# Reading a nanobody's interface with ribosomal protein bS16

The starting design is a nanobody that lays its CDR loops and part of its framework across the strands and a helix of its target, small ribosomal subunit protein bS16 from a Chlamydiia bacterium.

Target: MLKIRFRQQGSRNKKTYRLVATDSRSPRDGKYLENLGWYLPQSSEEKNAELNEERLCYWIEQGAVLTEKAKPLVKRYAPKAYKVLREKAAGVKKTK

Starting nanobody: EVQLVESGGGLVQAGGSLRLSCVASGIISSDHMLAWYRQPPGNERDWVATIFRDFTDYADSVKGRFTVSRDNAKNTLYLQMNSLEPEDTATYYCWDSKRYIWGQGTLVTVSS

Predicted starting complex, target first:
């Protein structure tokens, strides 16, 4: 099962997160298929994330499931991808 | 009309090295998330490496062998490829997430 979720990274003083596409068949070793961007919750800048919206759309169309914690960030910074997600939740057939 | 142009591909023997370049015709900065993808013959594009500010990330298959970097003064993204294997044979593309554009690709062929 394909998932889109956060992966924590960062230094001792600064938490950062990667948003990643992952295959549930490789869950234990932290392997993932693609980095989809970064989320920097402690950044002093107003924009605290950068996401690859085209690749988010691709993975959602392939059937990837977003975790609940990832959804608000995608809504905020990748609105086209969030629209695709809402359409699938409304029972629209999966697209390839 | 910003364009990305990849270069540096070619034929190399296994164990060899190549350095790919991706030149943007417009300004890129640390706020651009830039990435390399590759498309092996007969397959879909696969993610290779991404750079954003001081952060880098790599697909497991290339980690330790490939290094992504950029020179913002030259509007250029680089991919240093070492210890090349036949499985690295592909057309390599760069991507700019801020502009939502792909380059046209550069072919890398690794022979055994």
């Amino acid at each position: 099962m394909l998932k889109i979720r956060f992966r924590q990274q960062g230094s001792r003083n600064k938490k950062t997160y990667r948003l990643v596409a992952t295959d549930s068949r490789s869950p234990r070793d932290g392997k993932y298929l693609e980095n989809l961007g970064w989320y920097l919750p402690q950044s002093s800048e107003e924009k605290n994330a950068e996401l690859n919206e085209e690749r988010l759309c691709y993975w959602i169309e392939q059937g990837a499931v977003l975790t609940e914690k990832a959804k608000p960030l995608v809504k905020r910074y990748a609105p086209k991808a969030y629209k695709v997600l809402r359409e699938k939740a409304a029972g629209v057939k999966k697209t390839k | 009309e910003v364009q990305l142009v990849e270069s540096g591909g070619g034929l190399v023997q296994a164990g060899g090295s190549l350095r790919l370049s991706c030149v943007a015709s417009g300004i890129i900065s640390s706020d651009h998330m830039l990435a390399w993808y590759r498309q092996p013959p007969g397959n879909e594009r696969d993610w290779v490496a991404t750079i954003f500010r001081d952060f880098t990330d790599y697909a497991d298959s290339v980690k330790g062998r490939f290094t992504v970097s950029r020179d913002n003064a030259k509007n250029t993204l680089y991919l240093q490829m070492n210890s090349l294997e036949p499985e690295d044979t592909a057309t390599y593309y760069c991507w700019d997430s801020k502009r939502y554009i792909w380059g046209q690709g550069t072919l890398v062929t690794v022979s055994s």

Numbering is sequential along each chain. The nanobody's Met33, Thr50, Phe52, Phe55 and Asp57 surround the target's Trp38, while its Tyr37, Trp95 and Trp102 meet the target between Asn52 and Arg55.

All structures and outcomes here come from comparing computed models, with nothing measured. Each trial mutates the baseline, the best nanobody so far.

## CDR2 and CDR3

What happens with isoleucine in place of Phe52 and serine in place of Asp57, both in CDR2? Predicted binding is sharply reduced, and the model cannot place the nanobody reliably. Phe52 rests on the target's Trp38 and Glu50, while Asp57 forms a salt bridge with its Arg18 and hydrogen bonds with Tyr32 and Asn35. Losing either the ring or the charge could be responsible.

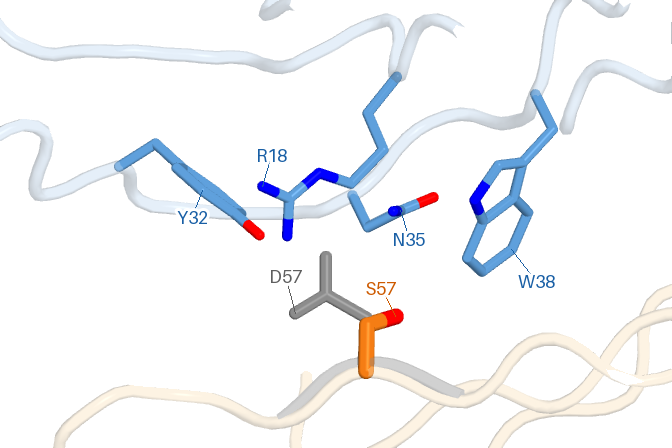
Serine in place of Asp57 near the target's Arg18, Tyr32, Asn35 and Trp38, with the old side chain gray, the new one orange and target residues blue. In every panel, a dashed line is a polar contact in that particular model; the description keeps to bonds found in a majority of the models.

What about leucine in place of CDR2's Phe55, with asparagine in place of Ser97 and proline in place of Lys98 in CDR3? Predicted affinity falls steeply, leaving no dependable pose. In the baseline, Phe55 covers the target's Thr16, Trp38 and Leu40, Ser97 hydrogen-bonds to its Glu50, and Lys98 sits near its like-charged Lys47. Proline might distort the loop, but this trial cannot separate the mutations.

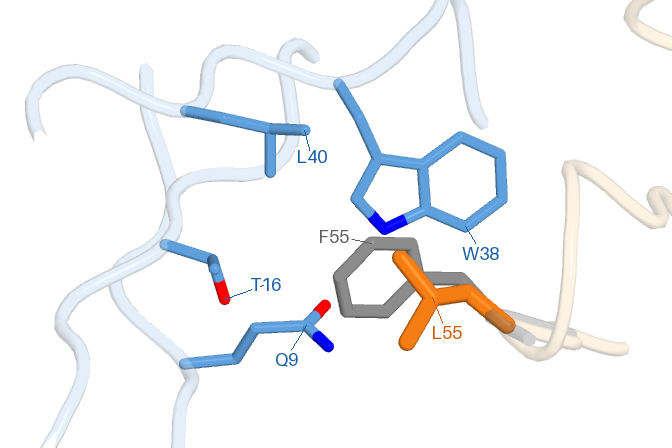
Leucine in place of Phe55, beside the target's Thr16, Trp38 and Leu40.

How does isoleucine in place of Phe52 fare with tyrosine in place of Thr56? The nanobody is far less likely to bind, by the model. Yet Ile52 still meets the target's Trp38 and Glu50, and position 56 only grazes Trp38 either way. The contacts do not explain the drop.

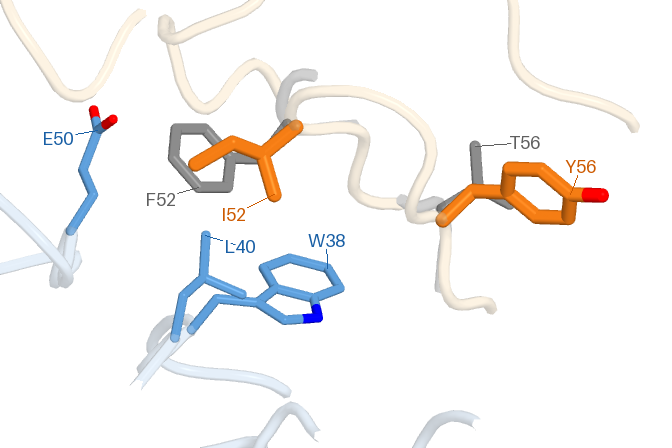
Isoleucine in place of Phe52 and tyrosine in place of Thr56, with the target's Trp38, Leu40 and Glu50.

What follows from threonine in place of Phe52, glycine in place of Thr56 and leucine in place of Ser97? Predicted binding is greatly reduced, and the pose becomes uncertain. The ring against the target's Trp38 is gone, glycine may loosen CDR2, and leucine's side chain cannot hydrogen-bond to the target's Glu50.

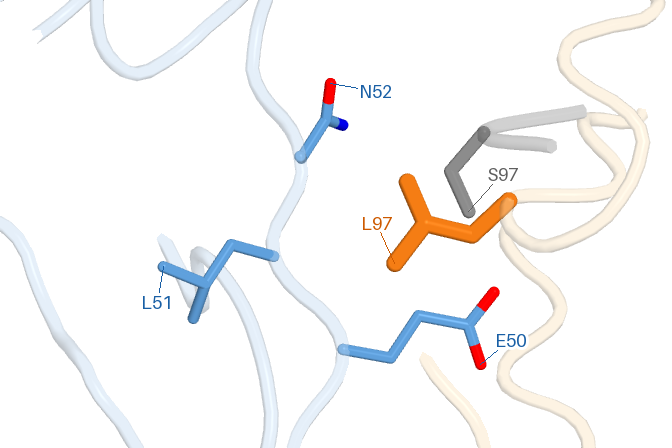
Leucine in place of Ser97, near the target's Glu50, Leu51 and Asn52.

And glutamate in place of Asp57, aspartate in place of Ser97 and lysine in place of CDR3's Tyr100? Predicted affinity plunges, with no clear placement. Glutamate may be too long for Asp57's bonds, and Asp97 could repel the target's Glu50. Tyr100 only brushes the target's Glu53 in the baseline.

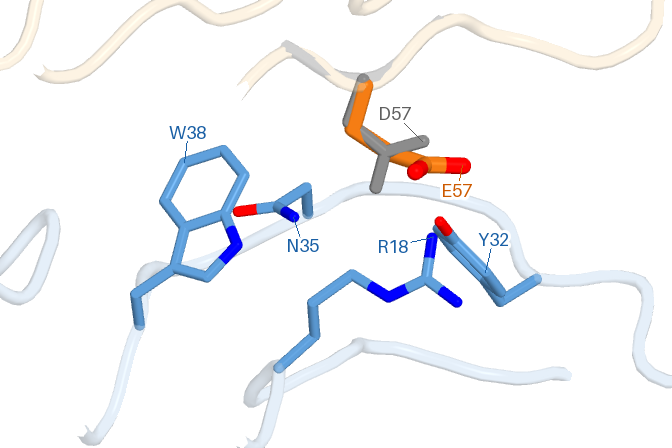
Glutamate in place of Asp57, among the target's Arg18, Tyr32, Asn35 and Trp38.

Within CDR2, what comes of valine in place of Thr50, methionine in place of Phe55 and glutamate in place of Asp57? The model rates binding far less likely and settles on no pose. All three original residues touch the target's Trp38, so individually mild mutations may together spoil the fit.

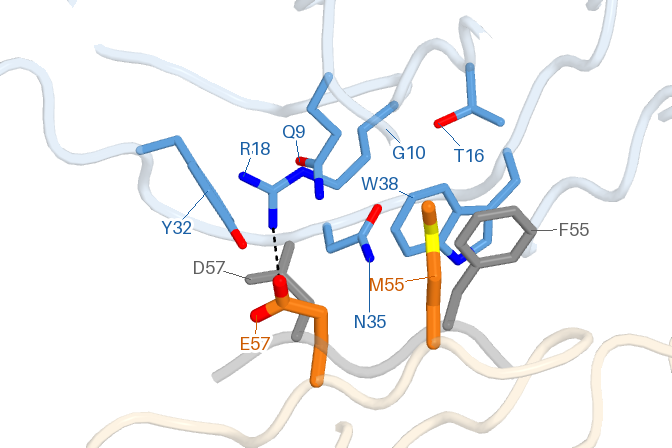
Glutamate in place of Asp57 and methionine in place of Phe55, near the target's Thr16, Arg18 and Trp38.

What does the model make of glycine in place of Phe55, alanine in place of Ser97 and arginine in place of Lys98? Predicted binding is much reduced, without a reliable pose. Glycine leaves no side chain against the target's Trp38, alanine lacks the hydroxyl for its Glu50, and arginine retains the positive charge near its Lys47. Any of these may contribute.

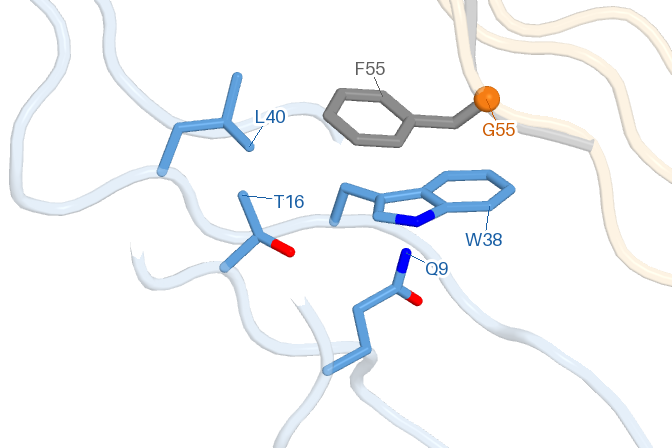
Glycine in place of Phe55, beside the target's Thr16, Trp38 and Leu40.

What does leucine in place of Phe52 do alone? Predicted affinity falls sharply, and no convincing pose remains. Leucine is hydrophobic too, so the target's Trp38 and Glu50 probably suit a broad, flat ring better than a branched chain.

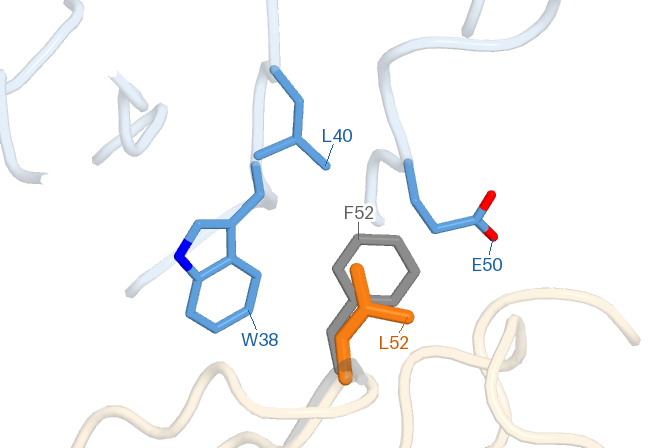
Leucine in place of Phe52, with the target's Trp38, Leu40 and Glu50.

## Around the target's Trp38 and Glu50

What about tyrosine in place of CDR1's Asp31, isoleucine in place of Thr50 and phenylalanine in place of Tyr100? Binding becomes far less likely, by the model, and the placement is unclear. Removing Asp31 should ease repulsion from the target's Glu45, but isoleucine may crowd its Trp38, and position 100 loses a hydroxyl. The cause stays open.

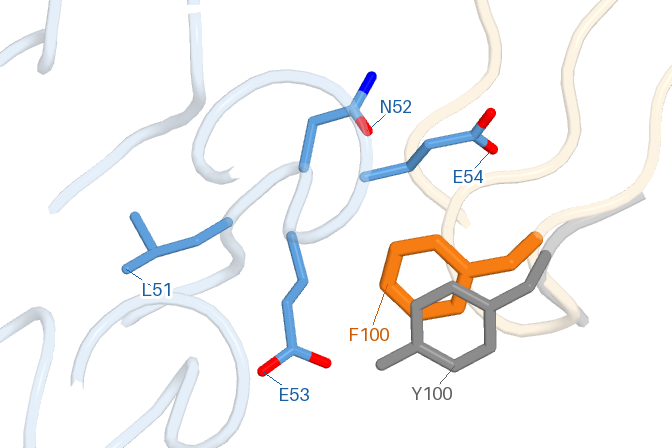
Phenylalanine in place of Tyr100, near the target's Leu51, Asn52, Glu53 and Glu54.

How do tryptophan in place of Phe52, leucine in place of Phe55 and asparagine in place of Ser97 combine? Predicted binding is improved, and all three enter the baseline. Trp52 keeps the target's Trp38 and Glu50 and adds Ala49 and Leu40, the latter given up by Leu55. Asn97 retains the hydrogen bond to the target's Glu50, adds one to its Leu51 backbone and rests against Asn52.

No single mutation can take the credit. Still, Leu55 and Asn97 also appeared with Pro98, which casts suspicion on that proline.

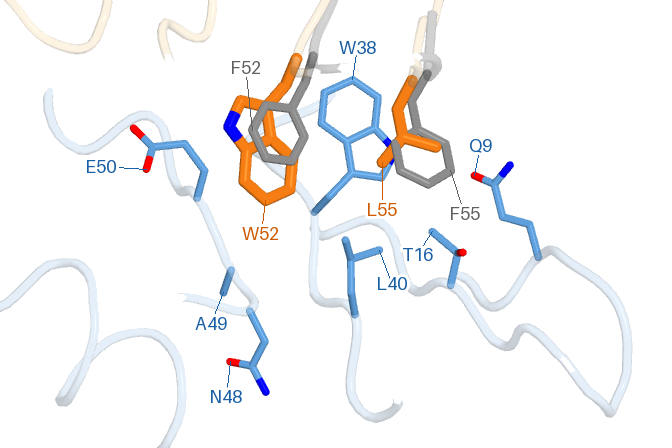
Tryptophan in place of Phe52 and leucine in place of Phe55, around the target's Trp38, Leu40, Ala49 and Glu50.

What is the effect of tyrosine in place of Asp57? Predicted affinity drops heavily, and the model loses the pose. A bulky, neutral ring cannot form the salt bridge to the target's Arg18 and probably disrupts the bonds to its Tyr32 and Asn35.

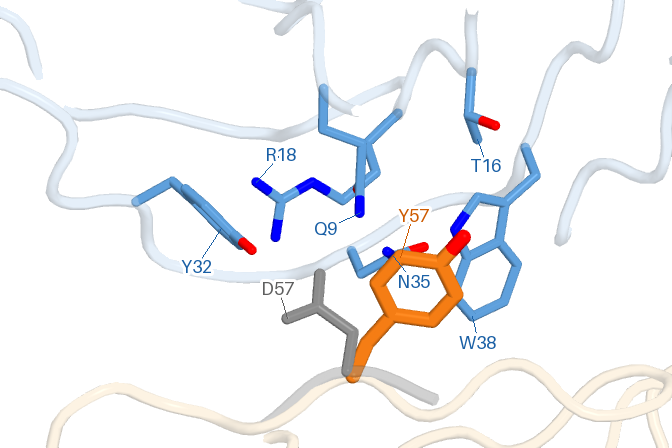
Tyrosine in place of Asp57, among the target's Arg18, Tyr32, Asn35 and Trp38.

Does methionine in place of CDR1's Leu34 matter? Predicted binding is essentially unchanged, so the baseline keeps leucine. Neither side chain makes steady contact with the target, though the nanobody's Trp95 slips off the target's Asn52.

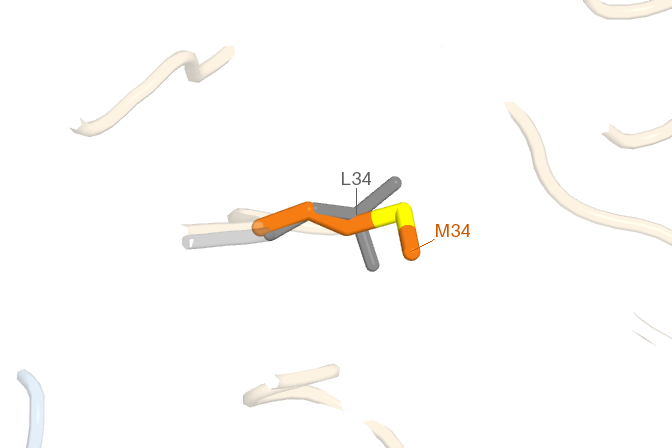
Methionine in place of Leu34, with no target residue close enough to draw.

What about phenylalanine in place of Trp52, with isoleucine in place of Thr56? Predicted affinity rises, and both mutations are kept. Phe52 touches only the target's Trp38 and Glu50, so tryptophan's extra reach is dispensable here. Ile56, like threonine, just skims Trp38. The nanobody's Lys63 is no longer near the target's like-charged Arg18, which may help, but the contacts offer no clear explanation.

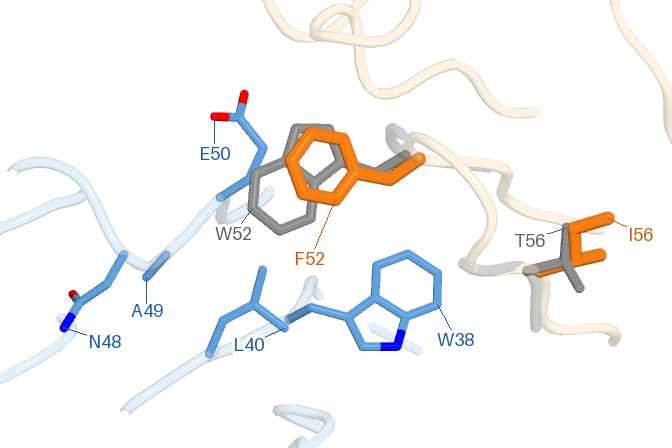
Phenylalanine in place of Trp52 and isoleucine in place of Thr56, near the target's Trp38, Leu40 and Glu50.

## The target's helix and neighboring strands

What does phenylalanine in place of Tyr100 do by itself? Predicted binding is severely reduced, with no trustworthy pose. In this baseline, Tyr100 lies against the target's Glu54 and hydrogen-bonds to its side chain and backbone. A wholly nonpolar side chain may sit poorly by this acidic patch.

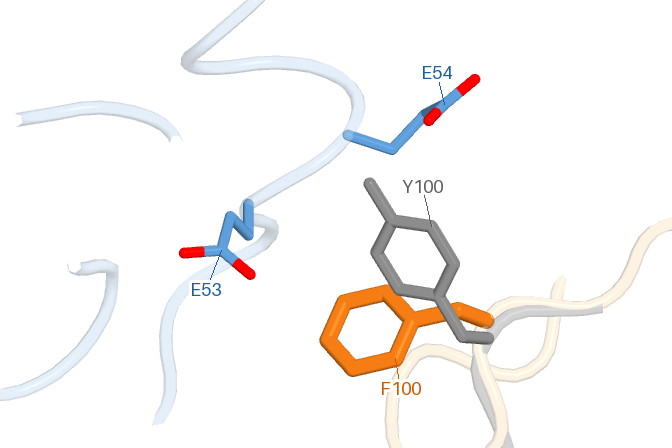
Phenylalanine in place of Tyr100, beside the target's Glu53 and Glu54.

How about asparagine in place of CDR2's Arg53 and serine in place of CDR3's Trp95? The design is less likely to bind, by the model. Arg53's salt bridge to the target's Glu45 disappears, as does Trp95's packing against its Asn52 and Glu54, and neither replacement finds a steady partner. The nanobody's Asn97 also loses its bond to the target's Glu50.

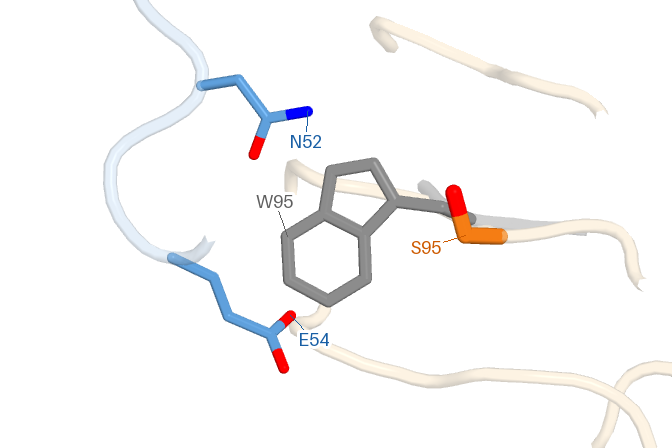
Serine in place of Trp95, near the target's Asn52 and Glu54.

And lysine in place of Tyr100 alone? Predicted affinity rises, and lysine joins the baseline. It merely brushes the target's Leu51, so tyrosine's bonds to the target's Glu54 are not essential. No salt bridge appears, but positive charge may suit the nearby Glu53 and Glu54. The earlier drop with Lys100 probably reflects its accompanying mutations or the different baseline.

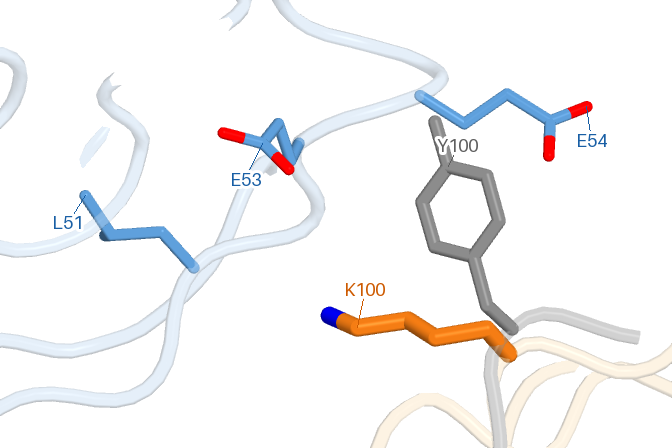
Lysine in place of Tyr100, near the target's Leu51, Glu53 and Glu54.

What happens with glutamine in place of CDR1's Met33 and leucine in place of Lys100? Predicted binding is greatly reduced, and the pose is unresolved. Met33 nestles against the target's Gly37, Trp38, Glu50, Leu51 and Asn52, where a polar amide may be costly to bury. Leucine also removes the charge at position 100, so either could be responsible.

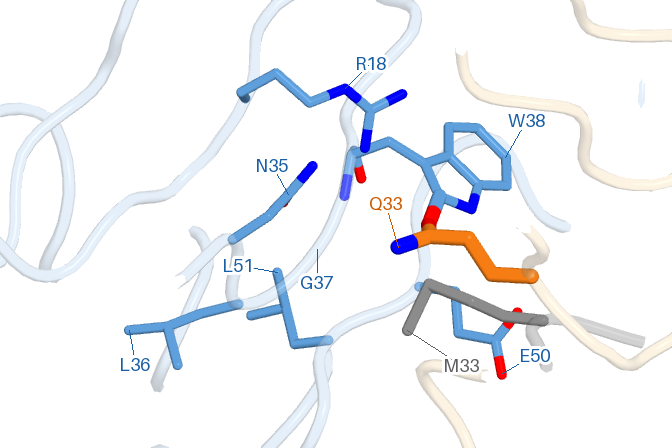
Glutamine in place of Met33, among the target's Gly37, Trp38, Glu50 and Leu51.

## What this target wants

The best design overall carries Leu55, Ile56, Asn97 and Lys100. Its modelled interface is confident, and predicted binding is greatly improved over the start.

Final nanobody: EVQLVESGGGLVQAGGSLRLSCVASGIISSDHMLAWYRQPPGNERDWVATIFRDLIDYADSVKGRFTVSRDNAKNTLYLQMNSLEPEDTATYYCWDNKRKIWGQGTLVTVSS

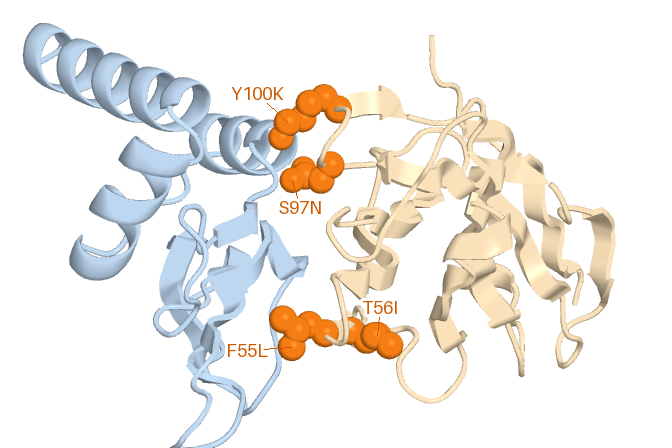
The final complex, with the target pale blue, the nanobody pale orange and side chains that differ from the start as orange spheres.

The predictions favor an aromatic ring at nanobody position 52 against the target's Trp38, and a short acidic side chain at 57 facing its Arg18, Tyr32 and Asn35. At 100 they favor a polar tip, preferably lysine's, near the target's acidic helix.

With less direct evidence, they support the nanobody's hydrophobic Met33 and Leu55, a neutral hydrogen-bonding residue such as asparagine at 97, and keeping Arg53 and Trp95. Its framework residues Tyr37, Glu44, Trp47 and Trp102 also carry the interface but go untested.

The models argue against nonaromatic residues at 52, a bulky neutral ring at 57, wholly nonpolar side chains at 100 and, more tentatively, proline at 98.